The surface in question lies on an acyl-CoA thioesterase from Pseudomonadota, where a helix runs beside a beta strand and residues near the end of the chain lie close by. The binder is a nanobody, with three variable loops, CDR1 to CDR3.

Target sequence: MDAYGHLNNTLYFRFFEQARVEWIEQLGFPVRSEAESGPVIIHADCTFLIPVNYPATAEVRLYAGRPGRSSLMTWYELYVEGDERMYASGSAKVVWMHVETGKSAPLPDSVRALFPD

Starting nanobody: QVQLVESGGGLVQAGDSLRLSCAASGRSFPIINMAWFRQAPGKEREFVAAIYWGNGKTYYADSVRGRFTISKDNAKNTVNLRMNSLKSEDTAIYYCAATTYYSLYRGQPESAFDYWGQGTQVTVSS

This is the structural model for those sequences.
């Protein structure tokens, strides 16, 4: 929270990350260090449209698309409970990388299967 | 631009079983969550069952828990609702619904779904 009682700008990225981690885990792909490969963010952005005033309950919506061999684009929208306006938007480019080598790895099968082409 | 087409509705007797299917088509973001809703004559549309596409986690309305089973077929891009021990109270138009985003929001409110089918009639006679 900043000095005016608004959501701190860096916290938007934390909300987006939470949605992303939970989404990937729900696909059956662990994001913990035990996996052979894991998602790494190589770019992220956020556009702050309407300041979030406390108290508020936020909802993050995550969209995924533009799959490559090892990469995936994700987009985010932030809403506040009881309000239909979009408060923030953002994106992140995700790359799967081998944990031991740091080299790119193919998308997990569970992620690939979401995109029939 | 997801299109949803329900099938499998019809007239059955109480105690019978029926299987509904919903086929999704079109190119857009991948489907993340699919659900069935129903609307009886003179009533508001109500939640029946939902399934998260990735991990297959399911939710059911209390009125159908133990009698209905929702499932998915990734290869056919379909969701199914097997309805056992049907009652006259299950008579309704059944709608398939979908969303193409993941949300941290709890529950399955009707407003969380962006895409809807035209519905299929299920009539249960005594």
């Amino acid at each position: 929270m900043d000095a005016y009682g608004h959501l701190n700008n860096t916290l938007y990225f934390r909300f987006f990350e939470q949605a992303r981690v939970e989404w990937i885990e729900q696909l059956g792909f662990p994001v913990r260090s035990e996996a052979e490969s894991g998602p790494v963010i190589i770019h992220a952005d956020c556009t702050f449209l309407i300041p979030v005033n406390y108290p508020a309950t936020a909802e993050v919506r995550l969209y995924a698309g533009r799959p490559g061999r090892s990469s995936l684009m994700t987009w985010y929208e932030l809403y506040v409970e009881g309000d239909e306006r979009m408060y923030a938007s953002g994106s992140a480019k995700v790359v799967w990388m081998h944990v031991e080598t740091g080299k790119s790895a193919p998308l997990p099968d569970s992620v690939r299967a979401l995109f029939p082409d | 631009q997801v299109q949803l087409v329900e099938s499998g509705g019809g007239l059955v007797q109480a105690g019978d079983s029926l299987r509904l299917s919903c086929a999704a088509s079109g190119r857009s973001f991948p489907i993340i969550n699919m659900a069935w809703f129903r609307q009886a004559p003179g009533k508001e549309r109500e939640f029946v069952a939902a399934i998260y596409w990735g991990n297959g986690k399911t939710y059911y309305a209390d009125s159908v828990r133990g009698r209905f089973t929702i499932s998915k077929d990734n290869a056919k891009n379909t969701v199914n609702l097997r309805m056992n021990s049907l009652k006259s109270e299950d008579t309704a138009i059944y709608y398939c619904a979908a969303t193409t985003y993941y949300s941290l929001y709890r529950g399955q409110p009707e407003s969380a779904f962006d895409y809807w089918g035209q519905g299929t009639q299920v009539t249960v006679s005594s």

Every structure and binding outcome here is a computed prediction, not a laboratory measurement. Residues are numbered sequentially along each chain, not by an antibody scheme. All changes are to the binder, and each round is made on and compared with the current lead, the best design so far.

## Round 1

Q: What do Y101S and L104Q do in CDR3?

A: They bring a predicted loss. Both replace large, mostly hydrophobic side chains with polar ones, but neither the start nor this variant can be placed reliably on the target, so contacts offer no explanation. The start remains the current lead.

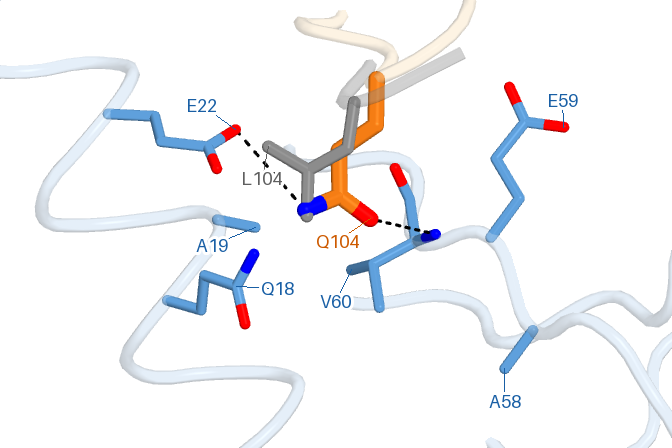
L104Q is shown near target Q18, A19, E22 and A58 to V60, with the old side chain gray, the new one orange and target residues blue. Throughout, dashed lines are the polar contacts of just the one model drawn; only those that persist from model to model count as bonds in the text.

## Round 2

Q: How do Y101F and S103V fare in the same loop?

A: The result is a predicted loss, and neither is kept. Each removes a hydroxyl group, but the binder's position is still too uncertain to say why that might matter.

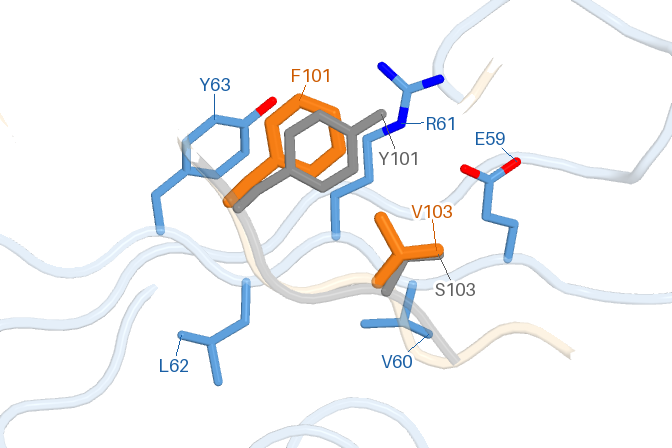
Y101F and S103V appear beside target E59 to Y63.

## Round 3

Q: What follows from P30A in CDR1 and T99V in CDR3?

A: A large predicted gain follows, and both enter the current lead. The binder now takes a defined position, with its A30 forming a backbone-to-backbone hydrogen bond to target A64 and resting against target L114 and F115. Alanine has the backbone NH that proline lacks, which may permit this pairing. Binder V99 makes no lasting contact, though it could contribute by shaping CDR3.

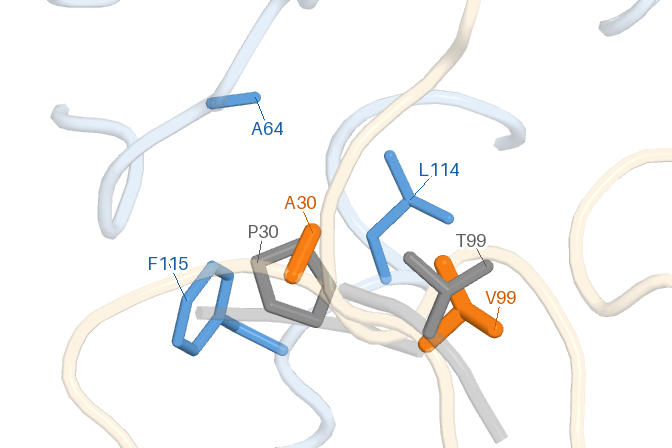
P30A and T99V are shown with target A64, L114 and F115.

## Round 4

Q: Do S103T and Y105F in CDR3 make a difference?

A: The prediction is essentially unchanged, so neither is adopted. Binder S103 hydrogen-bonds to target E59, whereas threonine bonds to the backbone of target V60. The ring at 105 goes from grazing target A58 to lying against E59. These may be roughly even trades.

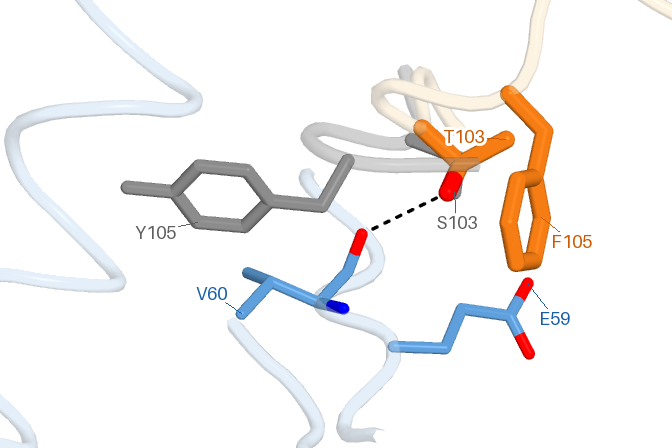
S103T and Y105F are drawn by target E59 and V60, with the old binder laid onto the new pose.

## Round 5

Q: What about A30V in CDR1 with L104W in CDR3?

A: This pair gives a predicted loss and is dropped. Valine retains alanine's contacts and adds packing against target A64. Tryptophan retains leucine's backbone bond to target V60 and its contacts with Q18, A19 and E22, adding packing on F15 and V60 and a hydrogen bond to E22. The added contacts do not explain the loss.

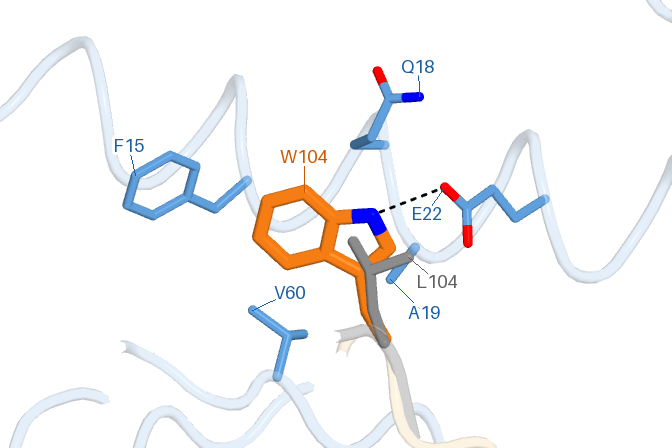
L104W sits among target F15, Q18, A19, E22 and V60.

## Round 6

Q: How does the design respond to N55K in CDR2 and R106Y in CDR3?

A: It suffers a large predicted loss and no longer docks reliably, so the current lead stands. Binder N55 only brushes target Q26, and binder R106 has no consistent partner at this stage, leaving the cause unclear.

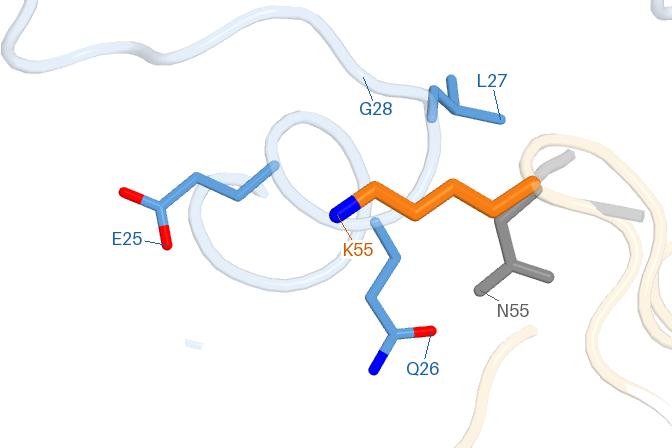
N55K is shown near target E25 to G28.

## Round 7

Q: What happens with R27N and S28T in CDR1?

A: The predicted loss is large, and the pair is set aside. In the current lead, R27 hydrogen-bonds to the backbone of target L114, while S28 skims target A64, G65, R66 and F115. The variant has no dependable placement, and neither change can be blamed alone.

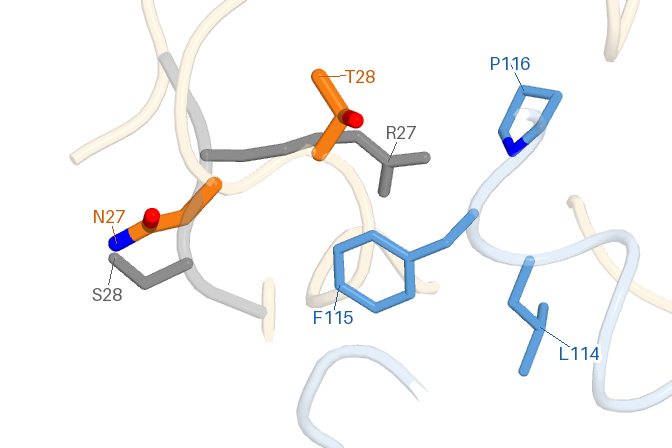
R27N and S28T appear by target L114, F115 and P116, with the variant laid onto the earlier pose.

## Round 8

Q: Where do S28D in CDR1 and Y52I in CDR2 take the design?

A: They produce a predicted gain and join the current lead. Aspartate skims the same target residues as serine. Isoleucine packs against target Q26, where tyrosine has no stable contact, and binder framework residue N77 now meets target P116. A closer overall fit is plausible, but the credit cannot be divided.

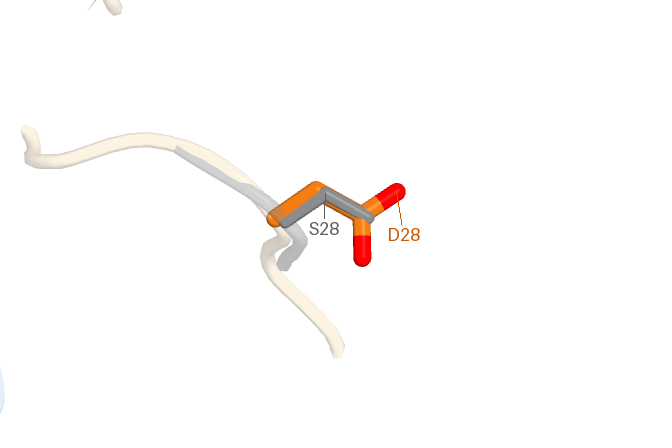
S28D is shown with no target residue near enough to draw.

## Round 9

Q: What if A30P and V99T restore the starting residues at those positions?

A: A large predicted loss results, so A30 and V99 stay. The defined pose disappears, along with A30's bond to target A64 and its packing on L114 and F115. This fits the backbone explanation from round 3, although the two changes again travel together.

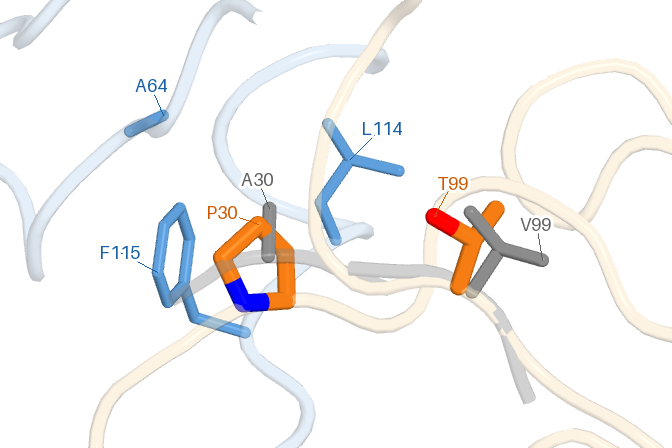
A30P and V99T are shown with target A64, L114 and F115.

## Round 10

Q: How do two tryptophans, I32W in CDR1 and S103W in CDR3, perform?

A: They cause a large predicted loss and are discarded. Binder position 32 extends its contact from target W23 to Q26 and L27, while position 103 exchanges its hydrogen bond to target E59 for packing. Binder N55 and Y102 gain hydrogen bonds to target Q26 and binder W53 meets target L114, but binder I52 loses Q26. The bulk may force a less favorable arrangement.

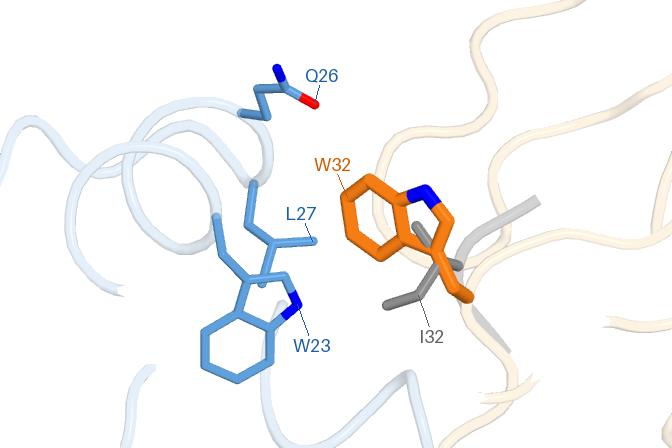
I32W faces target W23, Q26 and L27.

## Round 11

Q: What comes of G54R in CDR2 and Y105L in CDR3?

A: The outcome is a large predicted loss, and the current lead holds. Arginine packs against target Q26 and L27, which glycine only grazes, and bonds to the Q26 backbone. Binder Y105 by now lies against target Q18 and A58 and hydrogen-bonds to Q18; leucine, lacking the hydroxyl, meets E59 instead. Binder R27, I32 and I52 also lose packing, suggesting a wider disturbance.

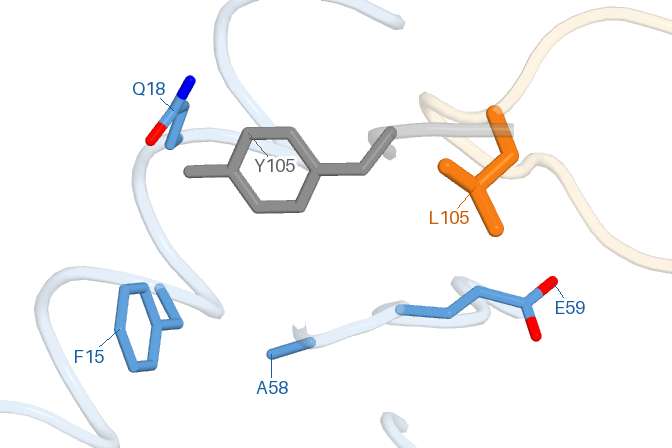
Y105L is drawn with target F15, Q18, A58 and E59.

## Round 12

Q: What is the effect of Y101R and L104R in CDR3?

A: It is a large predicted loss, with no trustworthy pose, and neither is retained. Binder Y101 lies against target R61 and Y63, while L104 nestles among target Q18, A19, E22 and V60. Arginine may suit these packing sites poorly, especially beside the positively charged R61.

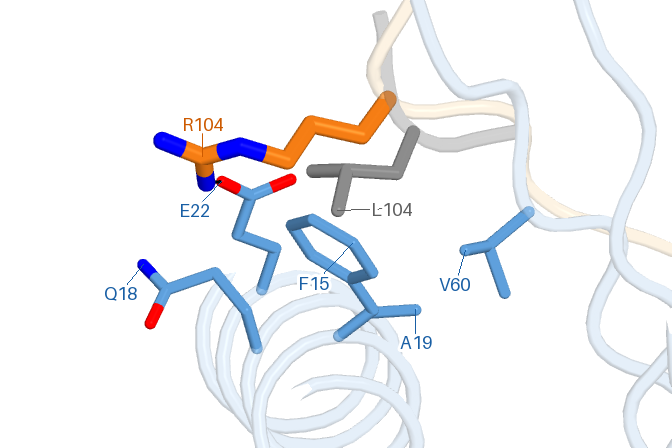
L104R is shown among target F15, Q18, A19, E22 and V60.

## Round 13

Q: How do the CDR1 neighbors I31D and I32F turn out?

A: They show a large predicted loss and are left behind. In the current lead, I31 lightly touches target L114 and I32 packs against target W23; the variant cannot be placed with confidence. A charge near hydrophobic surface, a larger side chain at 32, or both could be responsible.

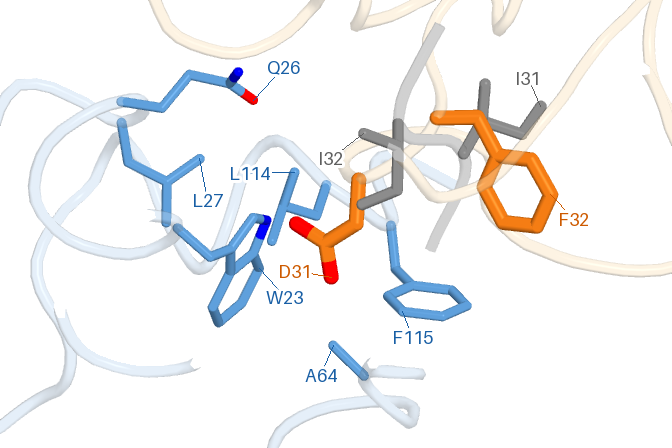
I31D and I32F are laid onto the earlier pose, near target W23, Q26, L27, A64, L114 and F115.

## Round 14

Q: What do F29L in CDR1 and Y101E in CDR3 yield?

A: They yield a large predicted loss and uncertain docking, so the current lead remains. Both original rings contact target Y63, with F29 also reaching target W75 and Y101 reaching R61. Glutamate could in principle pair with R61, but any such attraction apparently fails to make up for removing both rings.

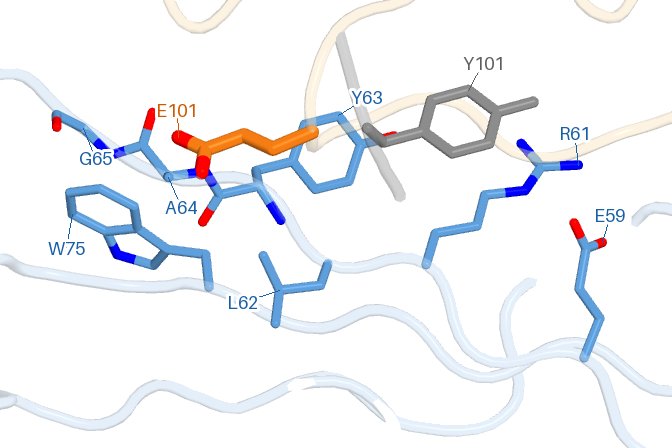
Y101E is laid onto the earlier pose beside target E59, R61 to G65 and W75.

## Round 15

Q: And F29N in CDR1 with G54F in CDR2?

A: This is a large predicted loss, and neither carries forward. Polar asparagine replaces the ring that meets target Y63 and W75, while phenylalanine adds bulk where glycine skirts target Q26 and L27. Either could hurt, and the variant has no reliable pose to inspect.

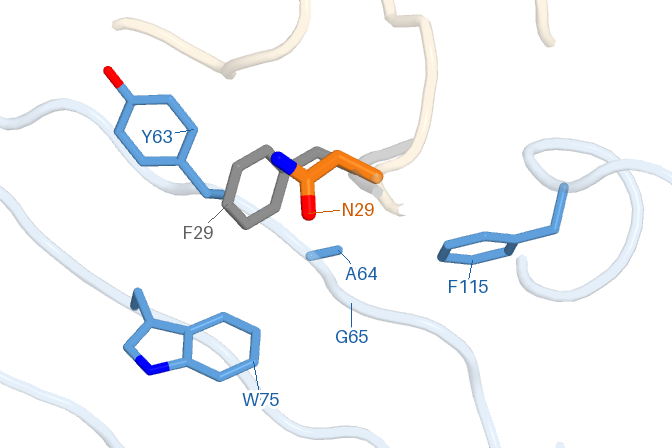
F29N appears with target Y63, A64, G65, W75 and F115.

## Round 16

Q: What results from R27N in CDR1 and D114N in CDR3?

A: There is a predicted gain, and both pass into the current lead. Binder N27 merely brushes target F115, giving up arginine's packing there and its bond to the target L114 backbone. Binder position 114 has no steady contact before or after, while binder F29 gains packing on target A64. These contacts explain little, but R27N is evidently tolerable here, so round 7's loss may reflect S28T or the different surrounding sequence.

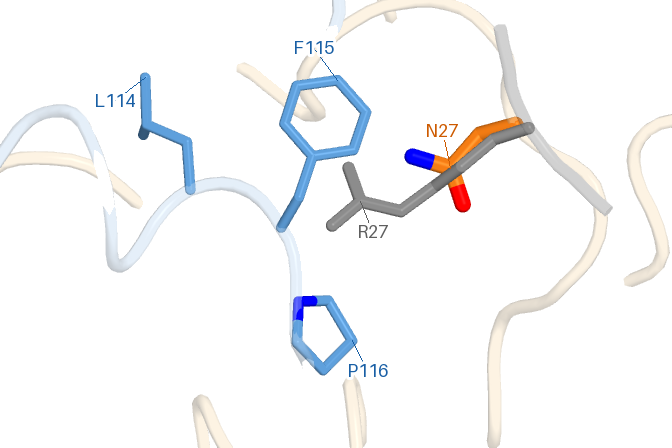
R27N is shown beside target L114, F115 and P116.

## Round 17

Q: How do W53R in CDR2 and Y105R in CDR3 compare?

A: The prediction stays about level, and the current lead is retained. Binder R53 packs on target L114 and bonds to its backbone, where tryptophan makes only glancing contact. R105 trades tyrosine's contacts with target F15, Q18 and A58 for packing and a salt bridge with E59. Binder R106 loses those same interactions, and binder L104 loses packing on target V60, so the effects may cancel.

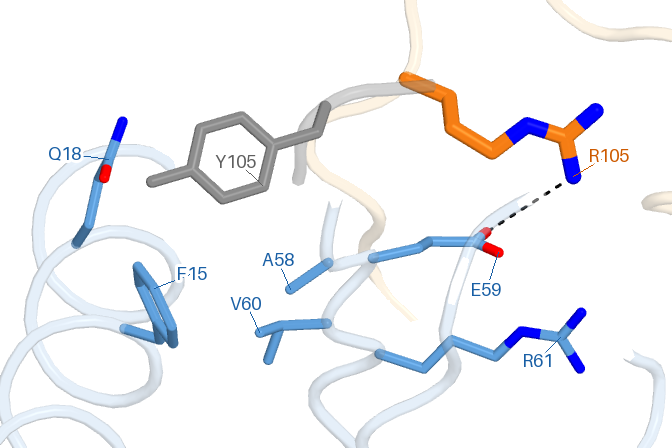
Y105R is drawn with target F15, Q18 and A58 to R61.

## The design and its target

The best design comes from round 16. It carries R27N, S28D, P30A, Y52I, T99V and D114N, a large predicted gain over the start, and its interface is modelled with confidence.

Final sequence: QVQLVESGGGLVQAGDSLRLSCAASGNDFAIINMAWFRQAPGKEREFVAAIIWGNGKTYYADSVRGRFTISKDNAKNTVNLRMNSLKSEDTAIYYCAAVTYYSLYRGQPESAFNYWGQGTQVTVSS

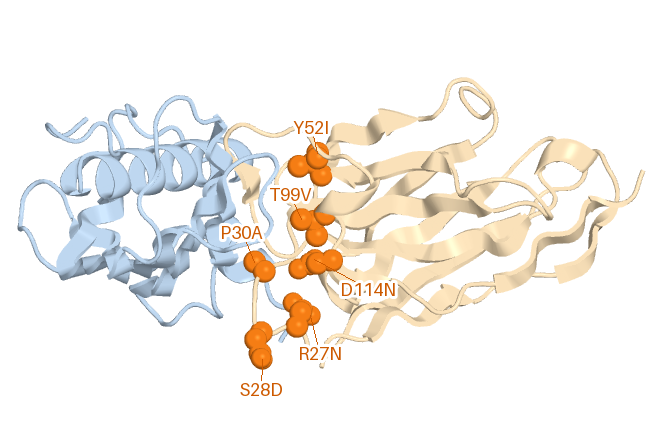
The whole complex shows the target in pale blue and the binder in pale orange, with side chains that differ from the start as orange spheres.

The predictions favor a binder that pairs its backbone with the target's strand: A30 with target A64, Y102 with L62, and L104 with V60. They favor alanine over proline at 30, together with valine at 99.

Around those bonds, the favored design places aromatic F29 and Y101 against target Y63, and Y102 against target E22, W23 and Q26. Medium-sized aliphatic side chains at binder 32, 52 and 104 cover the helix. Binder S103 and R106 give target E59 a hydrogen bond and a salt bridge, while position 105 appears more tolerant, with phenylalanine and arginine each present in a level variant.

The predictions argue against removing the rings at 29 and 101, enlarging 32 or 104, or putting charge at 31, 101 or 104, though each lesson comes from paired changes. Extra contacts alone do not secure a predicted gain on this surface.